# Antibody variants against a YbaB/EbfC family protein

The target is a YbaB/EbfC family DNA-binding protein from Nocardiaceae.

Target sequence: MTHARTTELDALVGRVQHRLDILRETHEQLDRIRFRVTSPDNLVTVVADGSGAMVELELAENLRSVSARRLSSTIATVAADAALAALDQREAILQSLQASLTDS

Starting antibody Fv: VH: QVQLVQSGAEVKKPGSSVKVSCKASGGSFSRLATHWVRQAPGQGLEWMGIISLAYDYEYYNQRFKGRVTITADESTSTAYMELSSLRSEDTAVYYCARRRGLKGLLYFMAVWGQGTLVTVSS VL: DIVMTQTPLSLSVTPGQPASISCRSSQSLTKDYNNKYLHWYLQKPGQSPQLLIYEGWLRYSGVPDRFSGSGSGTDFTLKISRVEAEDVGVYYCMQILEYPFTFGQGTKLEIK

Computed backbone of the complex, before any changes:
Amino acid sequence: MTHARTTELDALVGRVQHRLDILRETHEQLDRIRFRVTSPDNLVTVVADGSGAMVELELAENLRSVSARRLSSTIATVAADAALAALDQREAILQSLQASLTDS
Amino acid sequence: QVQLVQSGAEVKKPGSSVKVSCKASGGSFSRLATHWVRQAPGQGLEWMGIISLAYDYEYYNQRFKGRVTITADESTSTAYMELSSLRSEDTAVYYCARRRGLKGLLYFMAVWGQGTLVTVSS
Amino acid sequence: DIVMTQTPLSLSVTPGQPASISCRSSQSLTKDYNNKYLHWYLQKPGQSPQLLIYEGWLRYSGVPDRFSGSGSGTDFTLKISRVEAEDVGVYYCMQILEYPFTFGQGTKLEIK
Repeated sequence: MTHARTTELDALVGRVQHRLDILRETHEQLDRIRFRVTSPDNLVTVVADGSGAMVELELAENLRSVSARRLSSTIATVAADAALAALDQREAILQSLQASLTDS
Repeated sequence: QVQLVQSGAEVKKPGSSVKVSCKASGGSFSRLATHWVRQAPGQGLEWMGIISLAYDYEYYNQRFKGRVTITADESTSTAYMELSSLRSEDTAVYYCARRRGLKGLLYFMAVWGQGTLVTVSS
Repeated sequence: DIVMTQTPLSLSVTPGQPASISCRSSQSLTKDYNNKYLHWYLQKPGQSPQLLIYEGWLRYSGVPDRFSGSGSGTDFTLKISRVEAEDVGVYYCMQILEYPFTFGQGTKLEIK
């Protein structure tokens, strides 16, 4: 009985440690989410993080033929696309975590 | 739900042009990019080009040497692909495709039309 | 243009057995932040293509978990852990790193 209980406890601890490792790895994956989107005309690039926040904005040097209004619209569109892509990655990672944690 | 409905099959003579339509339903499409892809009988997929009204942008695969023109009409939620100077090797099924809704990347081809067979023969 | 090369071009699999399809690109499709500019599509007989895997490894909505994608750089793999009858069709990889976007030649999957 003591023999079997010790083995069962070791197995339980192993399962808990495995799940903690999965959670830690998932947290690191979420923190590292960065998604770069460049407008098709190559004028605007945005990088979004896993919260959808813009963490980088890059503008091309050849902007003189582009109106401020069009540039503003392009920036807003690229930022929205980058945020949505980063949030899609976040959702996919969380779904994979959920599947890993429900394994019996 | 977004659905893409394409115009019907066409039979064309060499040297003529064809214009295929792709009408979207079930959402806003003024901002969504539309891709065009073709597939010759028994062959693989070939990307032809893209139009995006959100970016005021279009790009055509240079393999078609300026024979392809892609346009869109926001008021009717319809994209068009026109291929000119048709040859027998242009016989193919032509697909339109776009991302689903506002989610996903500009380059997603998640929703596809049913395809339009264009047959070029004398 | 980026050339996409698939192997094998044809694959016969007994139901319930695994399948593996390789895709190799002429340039690296892995960029900043380990983003992978490659998608996998399935075209079932008589149907339009459908998206299976995006960004190299992410399953599209509604795709069964027996499908998985892996790889980086120039070498990518689509795996089916247990092939089912509905998996019959032609599988394509496609790069989205640069215009013009290009597909692999396709891999036809059949049931023995």

All structures and outcomes here are computed predictions of the binding interface, not measurements.

## The heavy-chain loops and CDR-L1

The first variant is HC L102G (HC and LC mark the antibody's heavy and light chains, each numbered sequentially). The leucine, in CDR-H3, only grazes target L84. For this edit, the model expects binding to rise. Glycine stays just as marginally in touch with target L84, so the contacts do not explain the gain. The variant becomes the parent sequence, the running best on which further edits are made.

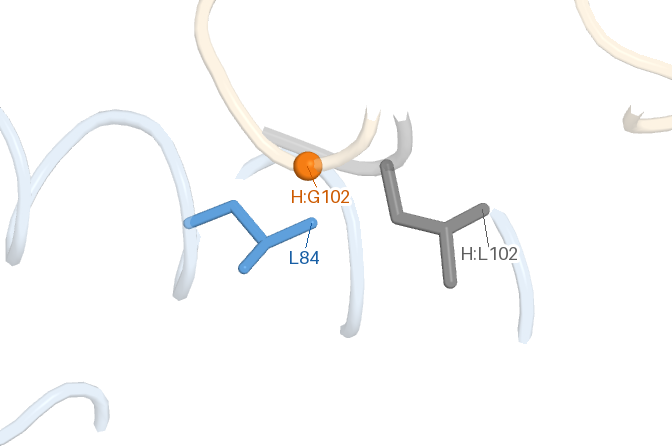
HC L102G beside target L84, with the old side chain in gray, the new one in orange and target residues in blue. Only one of the repeated predictions is pictured each time, with dashes for its possible hydrogen bonds; a bond that most other predictions lack is treated as absent in the text.

Next is HC Y57F + HC G102K. The CDR-H2 tyrosine rests against target P40 and D41, and the glycine skims target L84. According to the prediction, the pair makes the binder no better or worse at holding the target. Phenylalanine keeps the packing, while lysine finds no lasting partner. Several light-chain polar contacts change, with LC N34 replacing LC N35 at the backbone of target R34. The ring at HC 57 may matter more than its hydroxyl. Neither edit is kept.

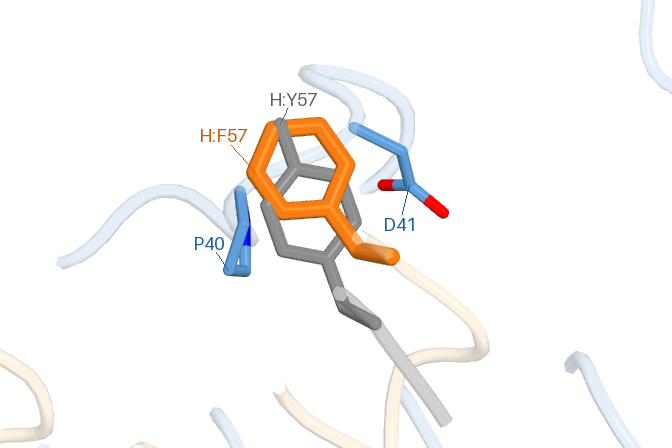
HC Y57F with target P40 and D41.

HC R99K + LC Y33R alters both chains. HC R99 forms a salt bridge with target D81, while LC Y33 lies against target R34 and V47 and hydrogen-bonds to target E56. In the presence of these edits, predicted binding appears greatly diminished. The antibody cannot be placed reliably, so there are no new contacts to read. An arginine at LC 33 could be repelled by target R34, and the shorter lysine could bridge less well, but either edit might be responsible. The parent sequence stays.

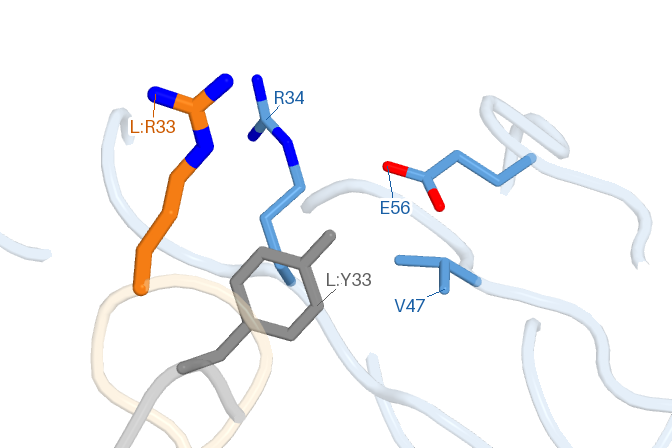
LC Y33R with target R34, V47 and E56.

## The light-chain loops and the tip of CDR-H3

In LC K31N + LC L58F, the old lysine has no stable target contact, and the CDR-L2 leucine leans on target Q89. For this pair, the model expects binding to rise. LC N31 brushes target R36, LC F58 covers target A92 as well as Q89, and LC D32 loses its salt bridge to target R36. Broader packing on the helix may help, as may removing a positive charge near a target arginine; the two cannot be separated. Both edits enter the parent sequence.

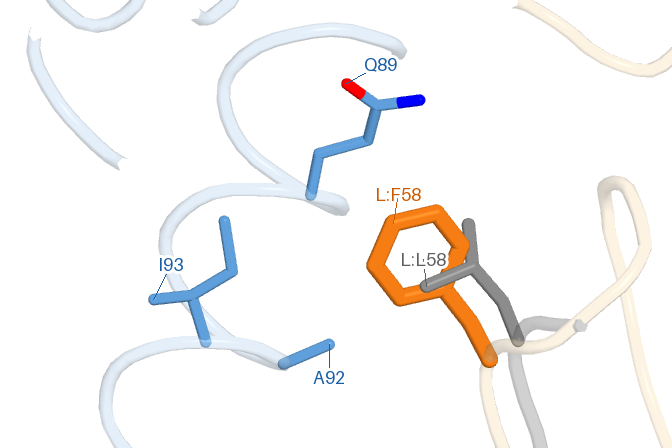
LC L58F with target Q89, A92 and I93.

LC Y99F takes the hydroxyl off a CDR-L3 ring that sits against target P40. The prediction is that this makes the binder better at holding the target. Phenylalanine meets the same proline, so no new contact accounts for the gain. Plausibly a fully nonpolar ring suits the proline's hydrocarbon surface and avoids the cost of stripping water from a hydroxyl. The edit is carried forward.

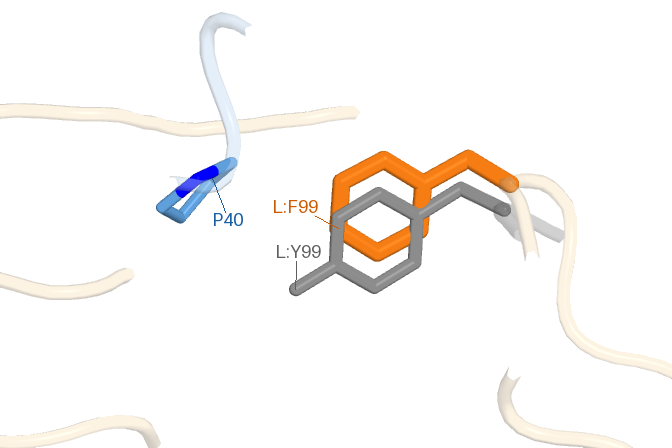
LC Y99F with target P40.

HC L105G replaces a CDR-H3 leucine that touches target F35 and A85 in the starting design but has no consistent contact in the parent sequence. With glycine present, modelled binding appears enhanced. HC G105 lightly touches target A85 and D88. HC L106 and LC Y37 now settle against target F35, and LC E55 hydrogen-bonds to target Q89. Removing bulk probably lets these neighbors seat more closely. The edit joins the parent sequence.

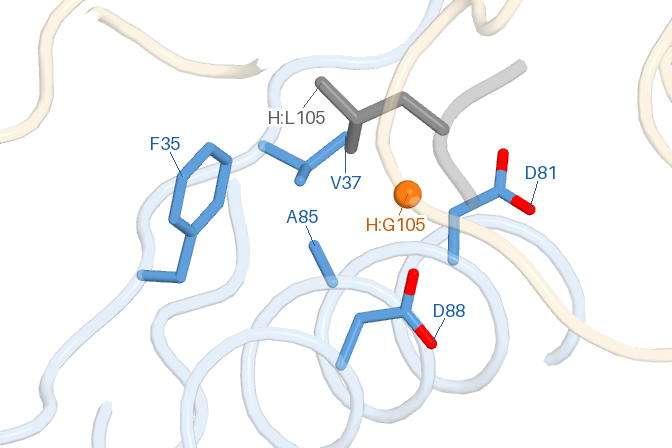
HC L105G with target F35, V37, D81, A85 and D88.

## CDR-L1 and the target strand

LC N35Y changes an asparagine that hydrogen-bonds to the backbone of target R34 and R36 and lies against target F35. For this edit, the model expects binding to fall sharply. No trustworthy arrangement of the complex emerges. A small amide can both donate and accept hydrogen bonds along an exposed backbone, and a long aromatic side chain probably cannot reproduce that geometry. The edit is dropped.

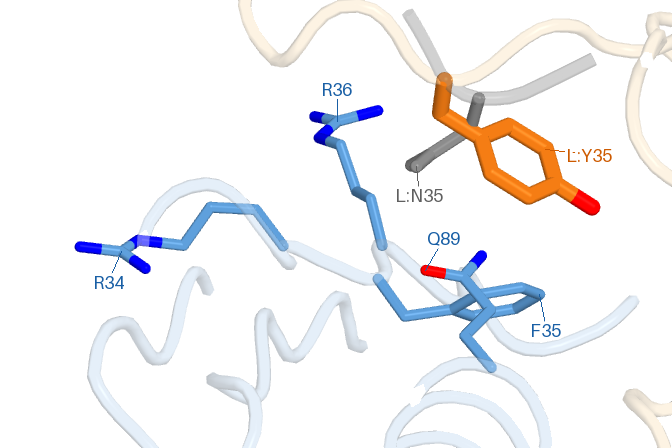
LC N35Y with target R34, F35, R36 and Q89.

LC N35V swaps the same asparagine, with its hold on target R34 to R36, for valine. According to the prediction, this makes the binder much worse at holding the target. The binding pose is again uncertain. Valine is close to asparagine in size but has no polar side-chain atoms, so lost backbone hydrogen bonds would explain both variants better than bulk alone. The parent sequence keeps LC N35.

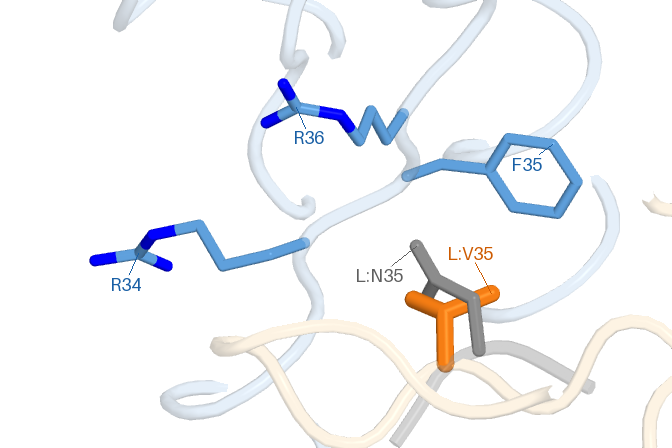
LC N35V with target R34, F35 and R36.

## The target helix and the P40 loop

In HC K103N + HC G105M, the outgoing lysine forms a salt bridge with target E91, and the glycine skims target A85 and D88. In the presence of the pair, computed binding appears diminished. Asparagine has no regular partner, methionine makes only the same faint contacts as glycine, and LC F58 loses touch with target I93. The missing salt bridge could contribute, as could renewed bulk where glycine already outranks leucine. Neither edit is retained.

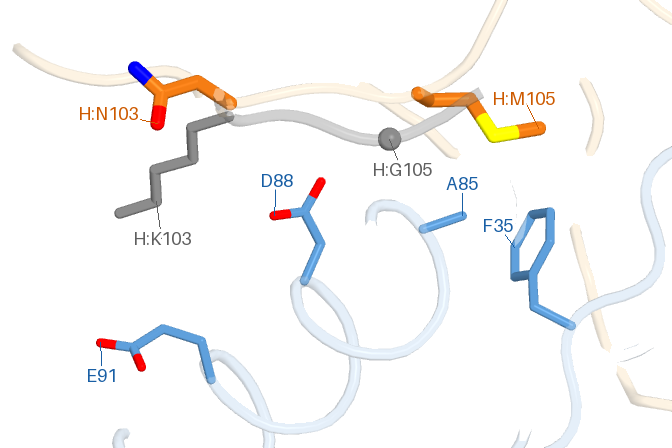
HC K103N + HC G105M with target F35, A85, D88 and E91.

HC Y55P replaces a CDR-H2 tyrosine that spans the target's loop at S39 and P40 and its helix at T74, T77, V78 and D81, with a hydrogen bond to that aspartate. Here the model expects binding to fall. Proline reaches only target S73 and T77. HC D56 loses its salt bridge to target R70, and HC Y57 loses its backbone hydrogen bond to target P40 and its contact with target D41. HC Y59 and HC L106 gain some packing, but LC E55 ends up near the like-charged target D88. The tyrosine likely anchors this region in a way that a short, rigid proline cannot. The parent sequence is unchanged.

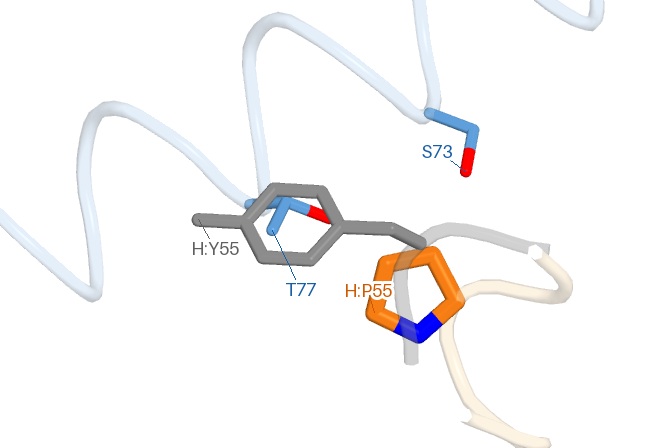
HC Y55P with target S73 and T77, the old binder superimposed on the new pose.

HC Y57M + LC Y54F edits two tyrosines. HC Y57 contacts target P40 and D41 and hydrogen-bonds to the proline's backbone; LC Y54, in the framework, hydrogen-bonds to the backbone of target D88. The prediction leaves the binder no better or worse at holding the target. Methionine still touches target P40, and phenylalanine lies along target D88, Q89 and A92. HC R99 moves its salt bridge from target D81 to D88, HC G105 bonds to target D81 through its backbone, and HC K103 releases target E91. Gains and losses may cancel. The pair is not carried forward.

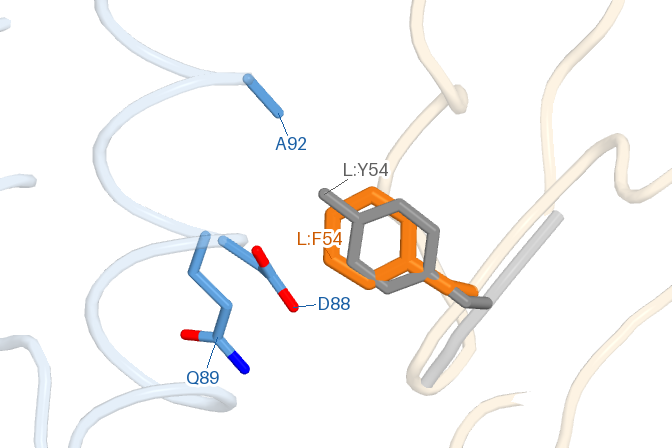
LC Y54F with target D88, Q89 and A92.

LC F58I exchanges a ring resting on target Q89, A92 and I93 for a branched aliphatic side chain. In its presence, predicted binding appears enhanced. Isoleucine meets target D88, Q89 and A92. The neighboring LC W57 gains packing and a hydrogen bond with target Q89, and the backbone of HC G104 bonds to target D88, although the salt bridge to target E91 and some packing around target F35 disappear. A smaller side chain may let CDR-L2 fit the helix more closely. This variant becomes the parent sequence.

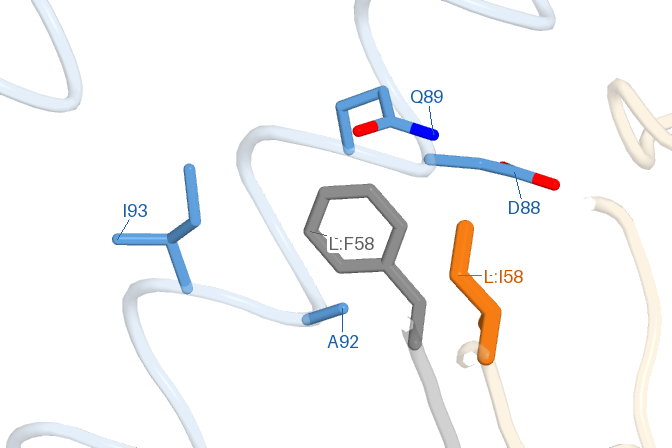
LC F58I with target D88, Q89, A92 and I93.

HC A54Y enlarges a CDR-H2 alanine that just reaches target S73 and T77. For this edit, the model expects binding to hold. The tyrosine presses against target T77, but HC Y55 loses contact with target T74, and LC Y33 with target R36. The ring seems to fit while only trading contacts. Alanine stays.

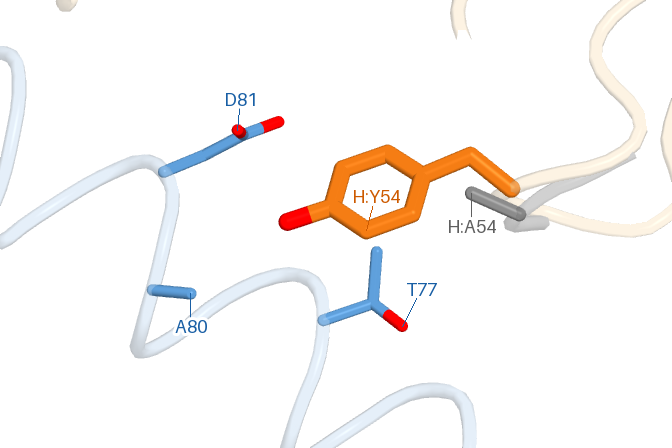
HC A54Y with target T77, A80 and D81.

## CDR-H3 and its light-chain neighbors

HC R100N removes a CDR-H3 charge that has no persistent target partner. According to the prediction, the binder holds the target about as well as before. Asparagine also stays out of contact. HC K103 regains its salt bridge to target E91 and LC E55 its hydrogen bond to target Q89, while LC I58 slips off target D88. The side chain at HC 100 probably contributes little to the interface. The edit is not adopted.

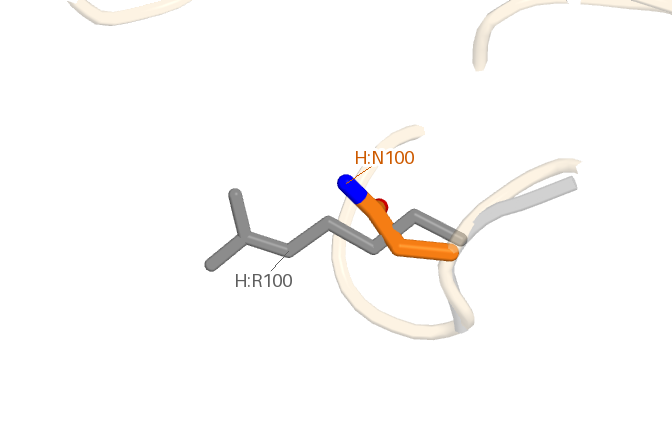
HC R100N, with no target residue near enough to be drawn.

LC Y37L replaces a CDR-L1 tyrosine that hydrogen-bonds to the backbone of target R36. With leucine present, modelled binding appears unaffected. The new side chain makes no lasting target contact, which suggests the bond is dispensable, perhaps because LC N35 holds the same stretch of backbone. The parent sequence keeps its tyrosine.

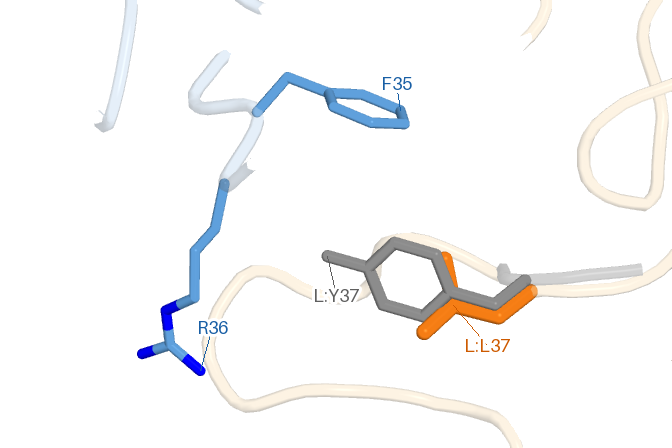
LC Y37L with target F35 and R36.

HC L106I + LC I58L swaps isomers at two sites. HC L106 touches target V37, and LC I58 lies along target D88, Q89 and A92. For this pair, the model expects binding to hold. HC I106 keeps the valine contact, whereas LC L58 retains only target D88. LC W57 loses its hydrogen bond to target Q89 and its packing against target I93, while HC K103 pairs with target E91. Either isomer may serve at each site, unless the edits offset each other. Neither is kept.

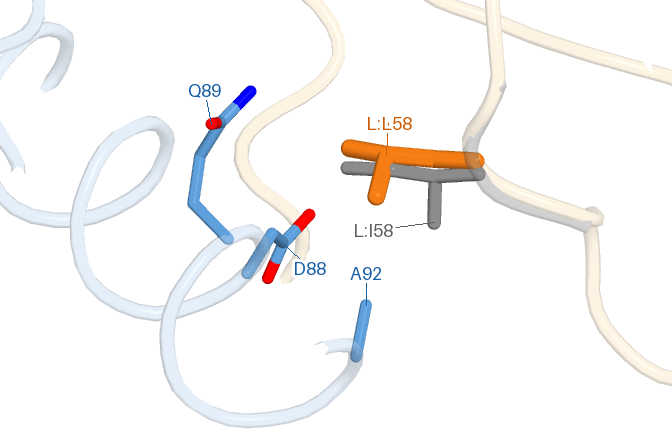
LC I58L with target D88, Q89 and A92.

## The whole interface

The best design overall carries HC L102G + HC L105G + LC K31N + LC L58I + LC Y99F, and its predicted binding is far better than that of the start.

Its sequence: VH: QVQLVQSGAEVKKPGSSVKVSCKASGGSFSRLATHWVRQAPGQGLEWMGIISLAYDYEYYNQRFKGRVTITADESTSTAYMELSSLRSEDTAVYYCARRRGGKGGLYFMAVWGQGTLVTVSS VL: DIVMTQTPLSLSVTPGQPASISCRSSQSLTNDYNNKYLHWYLQKPGQSPQLLIYEGWIRYSGVPDRFSGSGSGTDFTLKISRVEAEDVGVYYCMQILEFPFTFGQGTKLEIK

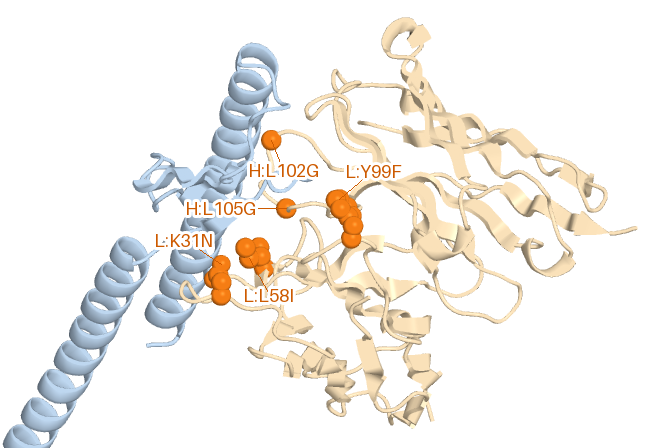
The final complex, with the target in pale blue, the binder in pale orange and side chains that differ from the start as orange spheres.

Along target R34 to R36, the predictions favor a small amide at LC 35 that can hydrogen-bond to the backbone. Between the target's P40 loop and its helix, they favor tyrosine at HC 55, with the acidic HC D56 facing target R70 and a nonpolar ring at LC 99 against the proline. LC Y33 and HC R99 are best preserved, though they are edited only together.

On the target helix from D88 to I93, the predictions prefer isoleucine to phenylalanine at LC 58, next to LC W57, and leucine may also serve. In CDR-H3 they prefer glycine to leucine at HC 102 and HC 105. HC 54, HC 100 and LC 37 tolerate the edits tried, as HC 57, HC 106 and LC 54 seem to within pairs, but without gain.

They argue against tyrosine or valine at LC 35, proline at HC 55, arginine at LC 33 combined with lysine at HC 99, and adding bulk at HC 105 while removing the charge at HC 103.